Researcher: The target is the bacterial protein YrbA: MSVPRLEDVRELIERAIPGARVEVEDFAGGGGDHLTARVVSERFAGLSRLEQHRLVYAAVEAELGSGAIHALSIKTAVPGQT
The starting antibody Fv, numbered sequentially along each chain, is: VH: QVQLQESGPGLVKPSETLSLTCTVSGGSIDTLFLGWGWIRQPPGKGLEWIGSILPSGRTYYNPSLKSRVTISVDTSKNQFSLKMNSMTAADTAVYYCARIVGFYDEDGELTVNTAFAYWGQGTLVTVSS VL: QSALTQPPSVSGAPGQRVAISCTGSSANIGASLIVHWYQQLPRTAPKLLIYGNSNRPSGVPDRFSGSQSGTSASLVITGLQPEDEADYFCQSQVRGKALLVFGTGTKVTVL

Folding the sequences together gives this model.
Amino acid sequence: MSVPRLEDVRELIERAIPGARVEVEDFAGGGGDHLTARVVSERFAGLSRLEQHRLVYAAVEAELGSGAIHALSIKTAVPGQT
Amino acid sequence: QVQLQESGPGLVKPSETLSLTCTVSGGSIDTLFLGWGWIRQPPGKGLEWIGSILPSGRTYYNPSLKSRVTISVDTSKNQFSLKMNSMTAADTAVYYCARIVGFYDEDGELTVNTAFAYWGQGTLVTVSS
Amino acid sequence: QSALTQPPSVSGAPGQRVAISCTGSSANIGASLIVHWYQQLPRTAPKLLIYGNSNRPSGVPDRFSGSQSGTSASLVITGLQPEDEADYFCQSQVRGKALLVFGTGTKVTVL
């Protein structure tokens, strides 16, 4: 099982949430499987924080389940609230 | 508050199939639901993860058990189930169901690590002739 | 095949500090370890005590703390109390695999 590139993870999230601004960072000293995803989208407006995070989680559920992503921190925002 | 309750037979004969059901009832929680899992514990011994089922329906199983385990969900009954074929005496254990969640920090960030936050009481399954 | 190793037992008097280690047995488990800790009181189900190495769920006293360094994680109980007598398990995911593993377990005895 290969560790996904940060760009691949960003694209998974962008595909799942069209129009979102997505930044994906690697932390914890390399390896590429401890990630932070910051996602800004107008689609989050009117959604609870829980609902927003569910959308991001769904985009990478397979990678988390398989262990390709070992840990994920999710931060969401509506444009203008970042 | 979220509660889980296992149900099923306490005694299974060798070579037969174990079938357990976990019924979920819930109150308010402020955590991301990430799936359900089954864990077992032989009497006086440690915990062993059996498998998990995620919201998409994806299943993941302990490789040592994968050939004989099936986990499924019945959303209409708010239940998920475990079937384990070809039971032997080594499968005697307390079987727990548990809910997989992610947690929020004070900044509102969610960390997704596979943690089992809500557990059922456990049900002892004895495999004996 | 891969395991998280814990000492079988630790003990302390009321008010003292005890520490429980959790060590990965291979590079696939031990590198950048993310660990959850569970407390299991006698004849009860496990209860999540620490998640993500160091975070306490609501309701867990601050005398419980977790940390991680390299290939090891540690649970520390300060101000040990009689109700802390229990089994403690760490849990993690094998890196790169869909395999969740629990540690071998540690019995804490309050003297």
């Amino acid at each position: 099982m290969s560790v996904p590139r940060l760009e691949d993870v960003r694209e998974l999230i962008e595909r799942a949430i069209p129009g979102a601004r997505v930044e994906v960072e690697d932390f914890a000293g390399g390896g590429g499987d401890h990630l932070t995803a910051r996602v800004v989208s107008e689609r989050f407006a009117g959604l609870s924080r829980l609902e927003q995070h569910r959308l991001v989680y769904a985009a990478v559920e397979a990678e988390l389940g398989s262990g390709a992503i070992h840990a994920l921190s999710i931060k969401t925002a509506v444009p203008g609230q970042t | 508050q979220v509660q889980l309750q296992e149900s099923g037979p306490g005694l299974v004969k060798p070579s037969e199939t174990l079938s357990l059901t976990c019924t979920v009832s819930g109150g308010s929680i402020d955590t991301l639901f990430l799936g359900w899992g089954w864990i077992r514990q032989p009497p006086g011994k440690g915990l062993e993860w059996i498998g998990s089922i995620l919201p998409s329906g994806r299943t993941y199983y302990n490789p040592s058990l994968k050939s004989r385990v099936t986990i499924s969900v019945d959303t209409s009954k708010n239940q998920f189930s475990l079937k384990m074929n070809s039971m032997t005496a080594a499968d005697t254990a307390v079987y727990y169901c548990a809910r997989i969640v992610g947690f929020y920090d004070e900044d509102g960030e969610l960390t997704v690590n596979t943690a089992f936050a809500y557990w059922g009481q456990g049900t002892l399954v004895t495999v004996s002739s | 095949q891969s395991a998280l190793t814990q000492p079988p037992s630790v003990s302390g008097a009321p008010g003292q500090r005890v520490a429980i280690s959790c060590t990965g047995s291979s590079a696939n488990i031990g590198a950048s370890l993310i660990v959850h800790w569970y407390q299991q009181l006698p004849r009860t189900a496990p209860k999540l005590l620490i998640y993500g190495n160091s975070n306490r769920p609501s309701g867990v006293p601050d005398r419980f703390s977790g940390s991680q360094s390299g290939t090891s994680a540690s649970l520390v109980i300060t101000g040990l109390q009689p109700e802390d007598e229990a089994d403690y398990f760490c849990q993690s995911q094998v890196r790169g695999k869909a395999l969740l593993v629990f540690g071998t377990g540690t019995k804490v005895t309050v003297l």

Modeller: All structures and binding outcomes here are computed, not measured.

Researcher: What does VL R95P do in CDR-L3?

Modeller: Predicted binding is far weaker than for the starting design. The arginine forms a salt bridge with target D33 and packs against H70, whereas the mutant has no reliable pose. Proline removes the charge, but it also restricts the backbone, which may distort the loop.

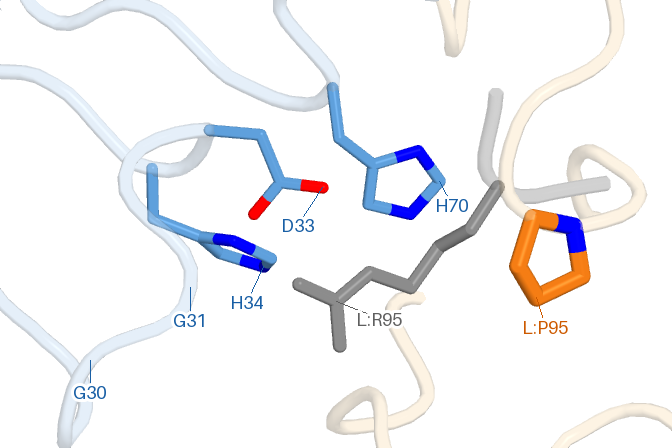
VL R95P is overlaid on the earlier pose near target D33 and H70, with the old side chain gray, the new one orange and the target blue. Here and below, any dashes link polar atoms that lie close in one sampled model; the text goes by what most predictions agree on, which may be fewer bonds.

Researcher: And VH L54Y, in CDR-H2?

Modeller: It is predicted to improve binding and becomes the running best. Leucine touches target E61, while tyrosine also reaches G65, so the ring probably covers more of this helical surface. CDR-H3 gains contacts along target A71 to S73, although VL S32 loses its hydrogen bond to H34 and VL R95 leaves H70.

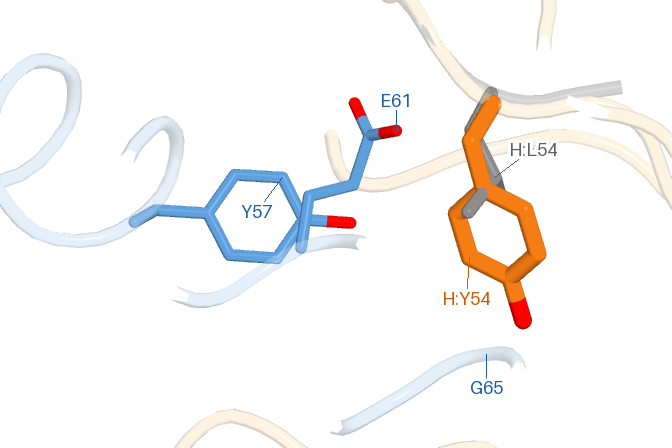
VH L54Y is shown with target Y57, E61 and G65.

Researcher: What about VL S32Y, in CDR-L1?

Modeller: Predicted binding is essentially unchanged, so serine stays. It rests against target G30, and tyrosine adds G31. This glycine-rich loop probably offers a ring little to grip.

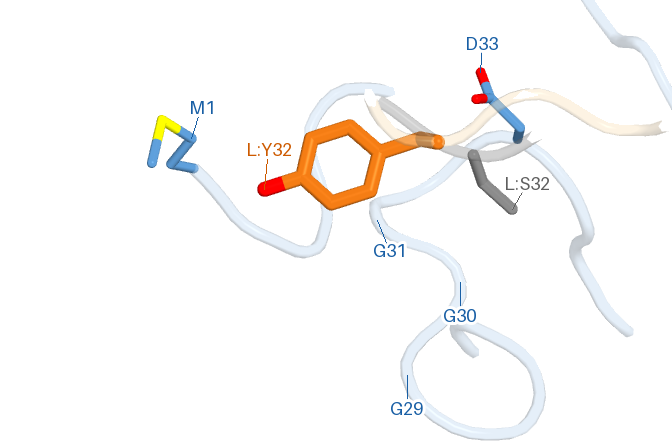
VL S32Y is shown with target G30, G31 and D33.

Researcher: How does VH L110F fare in CDR-H3?

Modeller: It underperforms the running best in silico. Both residues pack against target H53 and I74 and make a backbone hydrogen bond with I74, but VH N113 loses contact with A71. The bulkier ring may nudge the loop out of place.

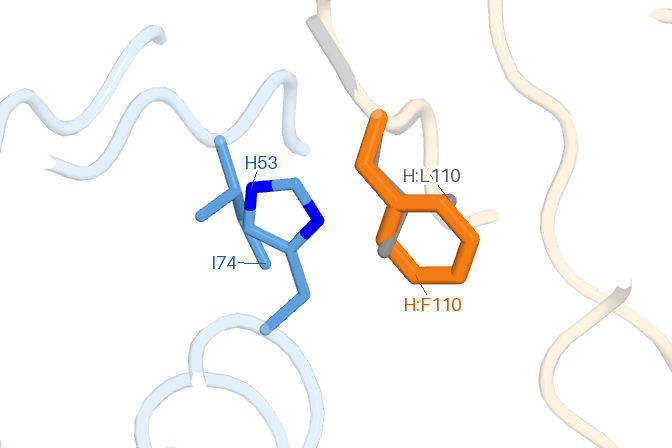
VH L110F is shown with target H53 and I74.

Researcher: What happens with VH S56R + VH Y60G + VL S32T?

Modeller: Together they are predicted to destabilize the complex severely, and no dependable pose emerges. In the running best, VH S56 hydrogen-bonds to target E61, VH Y60 lies against G65, and VL S32 touches G30. Disturbing CDR-H2 is a plausible cause, but this mutant cannot separate the substitutions.

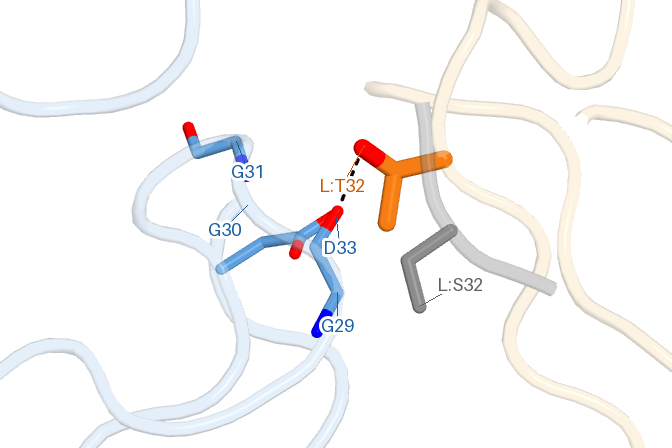
VL S32T is shown with target G29, G30, G31 and D33.

Researcher: And VH T31F + VH L34M + VL A98Y?

Modeller: This mutant underperforms by a wide margin in silico. In CDR-H1, either residue at VH 31 only grazes target L50, and methionine keeps the packing on Y57 but lacks leucine's backbone hydrogen bond. In CDR-L3, tyrosine touches target G65, giving up alanine's packing and backbone bond with S66. Contacts with target E61, L64 and G65 are lost elsewhere, so the damage may be shared.

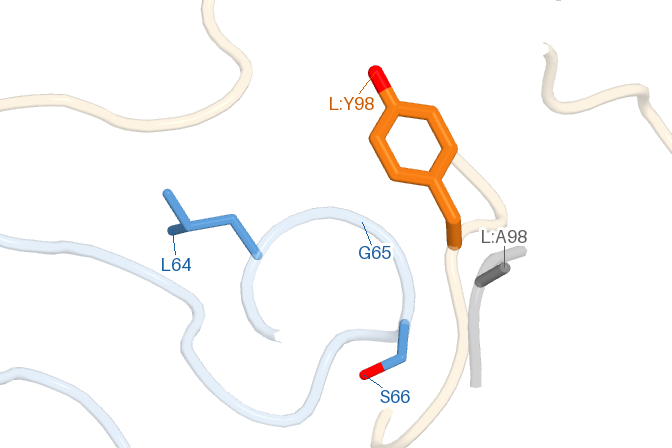
VL A98Y is shown with target L64, G65 and S66.

Researcher: What about VH Y54W + VL S32T + VL Q93T?

Modeller: Predicted binding is much weaker. Tryptophan adds target Y57 to tyrosine's contacts, while VL T32 leaves G30 and merely brushes G31 and D33. VL T93 keeps glutamine's contact with target G67 but trades packing on H70 for a backbone hydrogen bond. CDR-H3 loses packing on target L64 and L72, which may matter, though no single substitution can be blamed.

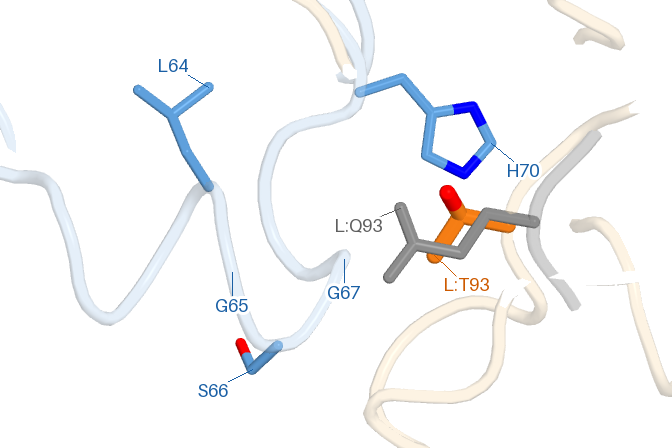
VL Q93T is shown with target G65, G67 and H70.

Researcher: What does VH Y60E do?

Modeller: It is predicted to impair binding greatly. Glutamate still touches target G65, but VH V112 comes away from L72 and VH T114 from L64. A flat ring probably suits the exposed glycine backbone better than a charged group does.

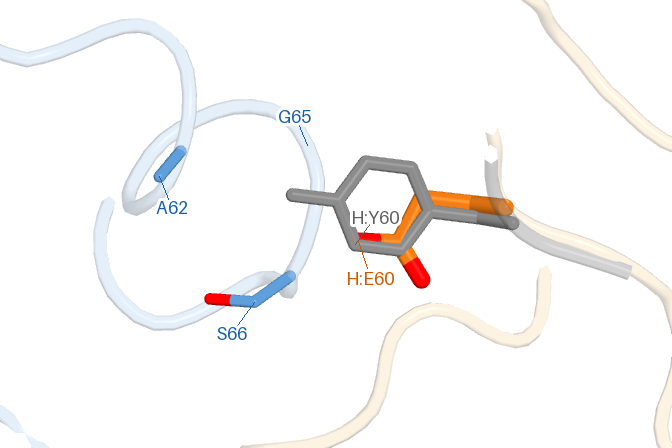
VH Y60E is shown with target A62, G65 and S66.

Researcher: And VH S56R alone?

Modeller: Predicted binding is weaker. Arginine keeps the backbone hydrogen bond to target E61 and reaches A58, but loses serine's side-chain bond to E61 without forming a salt bridge. VH N113 also leaves target A71, though VL S32 gains a bond to D33. A short hydroxyl seems to fit better than a long, positive side chain.

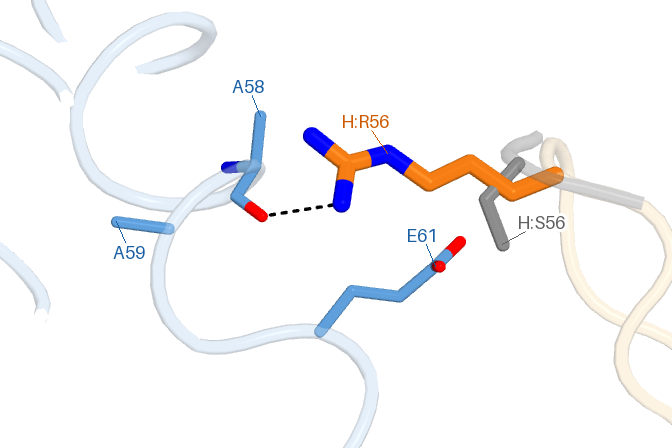
VH S56R is shown with target A58, A59 and E61.

Researcher: How does VL R95N compare?

Modeller: It performs about the same in silico and is not kept. In the running best, arginine only skims target M1, and asparagine similarly skims D33 and H70. The charge appears dispensable here, suggesting that proline's trouble lies in its backbone.

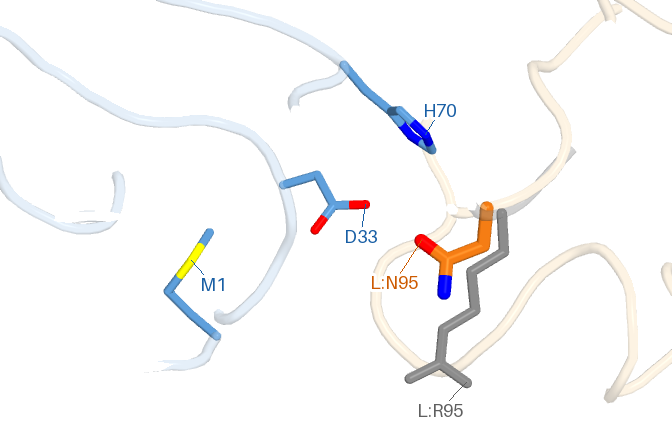
VL R95N is shown with target M1, D33 and H70.

Researcher: What about VH E109R, in CDR-H3?

Modeller: Predicted binding hardly moves, so glutamate remains. Its salt bridge with target R38 and packing on K75 give way to like charges near R38 and packing on S73. A new backbone bond from VH D107 to target K75 may compensate, or the salt bridge may contribute little.

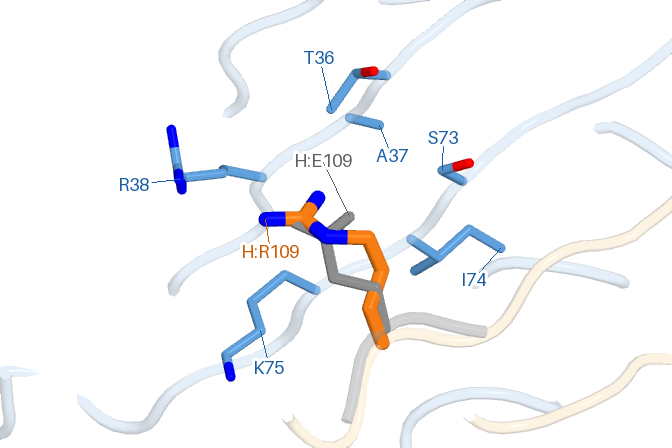
VH E109R is shown with target R38, S73 and K75.

Researcher: What comes of VH L32F + VH P55L + VL A31H?

Modeller: The combination is predicted to stabilize the complex and becomes the running best. Phenylalanine keeps leucine's contacts with target L50, H53 and R54 and adds Y57. Where proline only grazes the target, VH L55 packs on R54 and its backbone hydrogen-bonds to E61, which proline, lacking an amide hydrogen, cannot do as a donor. VL 31 stays marginal. VH F33 gains a backbone bond to target R54, while VH L110 loses packing on I74. Fuller coverage of the helix is a likely explanation, though no substitution is isolated.

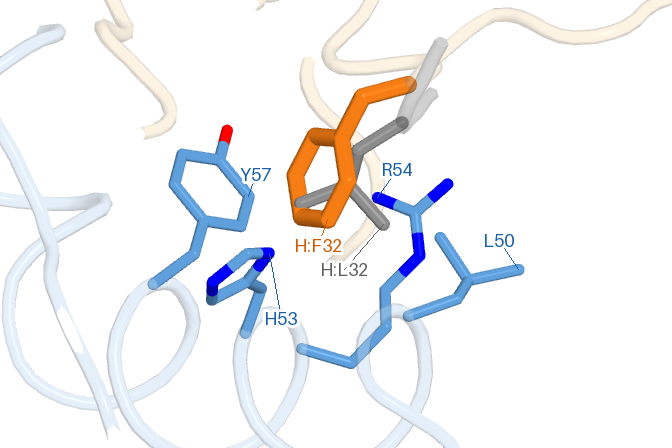
VH L32F is shown with target L50, H53, R54 and Y57.

Researcher: And VH E109T?

Modeller: It is predicted to impair binding. Glutamate now packs on target S73, whereas threonine touches K75, and contacts with Y57, L64 and D33 disappear elsewhere. Since arginine is tolerated in the previous running best, side-chain length or branching may matter more than charge.

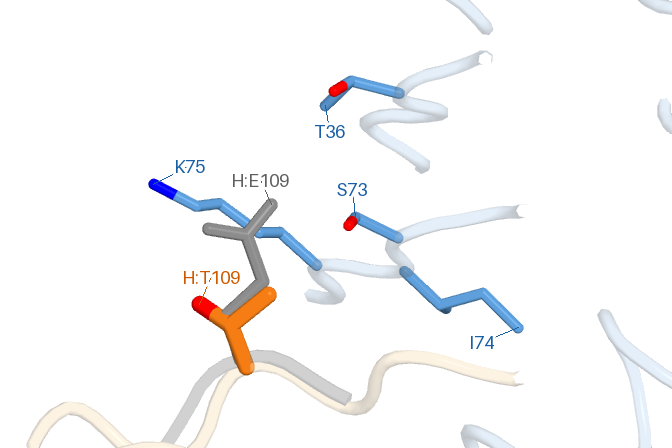
VH E109T is shown with target S73, I74 and K75.

Researcher: What does VH N113T do in CDR-H3?

Modeller: It outperforms the running best in silico and replaces it. Threonine retains asparagine's packing on target A71 and adds a hydrogen bond to the H70 backbone. VL Q93 also gains a bond to H70, though VH Y60 leaves S66. The compact hydroxyl seems well placed at the entrance to this strand.

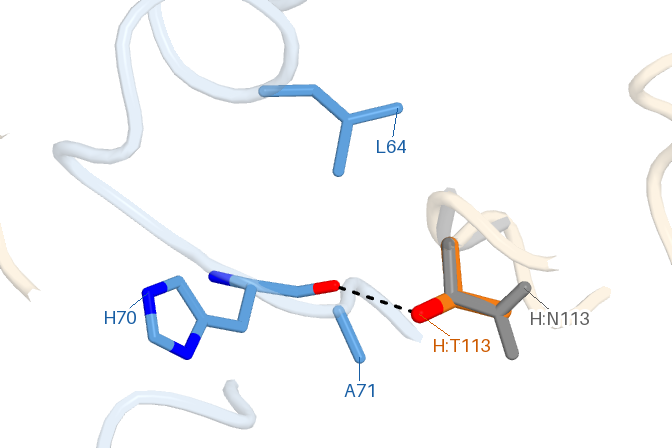
VH N113T is shown with target L64, H70 and A71.

Researcher: And VL V94P, in CDR-L3?

Modeller: Predicted binding is about level, and valine stays. Both residues make only slight contact with target H70. Hydrogen bonds from VH T113 to target H70 and VL Q93 to G65 vanish, so the contacts do not explain the tie.

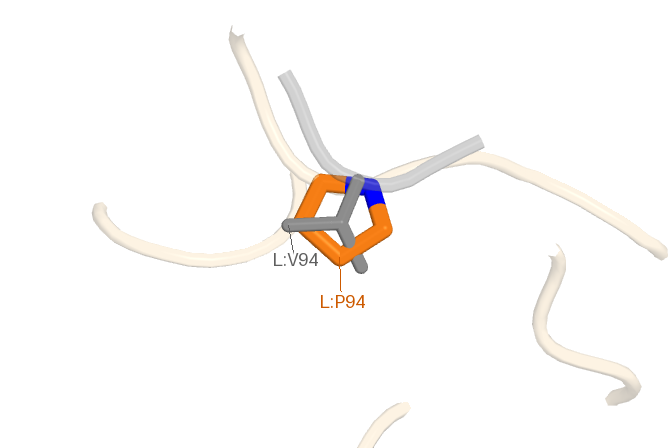
VL V94P is shown with no target residue close enough to draw.

Researcher: Which design is best overall?

Modeller: The one carrying VH L32F + VH L54Y + VH P55L + VH N113T + VL A31H, whose predicted binding is far stronger than at the start: VH: QVQLQESGPGLVKPSETLSLTCTVSGGSIDTFFLGWGWIRQPPGKGLEWIGSIYLSGRTYYNPSLKSRVTISVDTSKNQFSLKMNSMTAADTAVYYCARIVGFYDEDGELTVTTAFAYWGQGTLVTVSS VL: QSALTQPPSVSGAPGQRVAISCTGSSANIGHSLIVHWYQQLPRTAPKLLIYGNSNRPSGVPDRFSGSQSGTSASLVITGLQPEDEADYFCQSQVRGKALLVFGTGTKVTVL

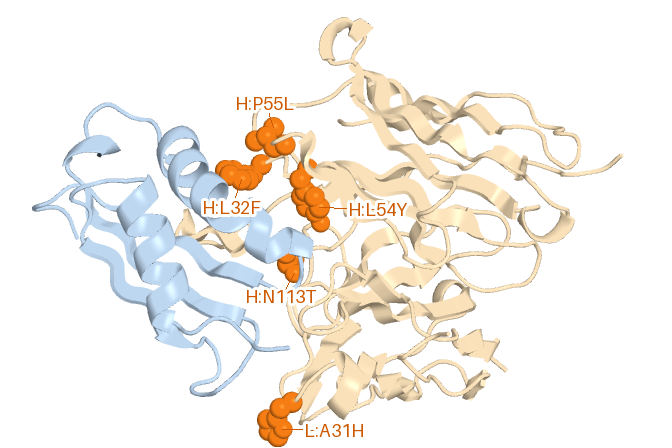
The final complex has the target pale blue, the binder pale orange and the changed side chains as orange spheres.

Researcher: What does this target want from a binder?

Modeller: The predictions favor aromatic and aliphatic cover over the target's helical surface from L50 to G65, supplied by VH F32, L34, Y54, L55 and Y60. Target E61 is met by the small hydroxyl of VH S56 and a salt bridge from VH R58. Along the target's strand, VH L110 and V112 pair backbones with I74 and L72, while the hydroxyls of VH T111 and T113 bond to S73 and H70. VL G96 to A98 add backbone bonds with target S66 and G67.

The predictions disfavor proline at VL 95, arginine at VH 56, glutamate at VH 60, threonine at VH 109 and phenylalanine at VH 110. They also favor preserving CDR-H3 packing on target L64, A71 and L72, parts of which repeatedly slip in mutants with weaker predicted binding.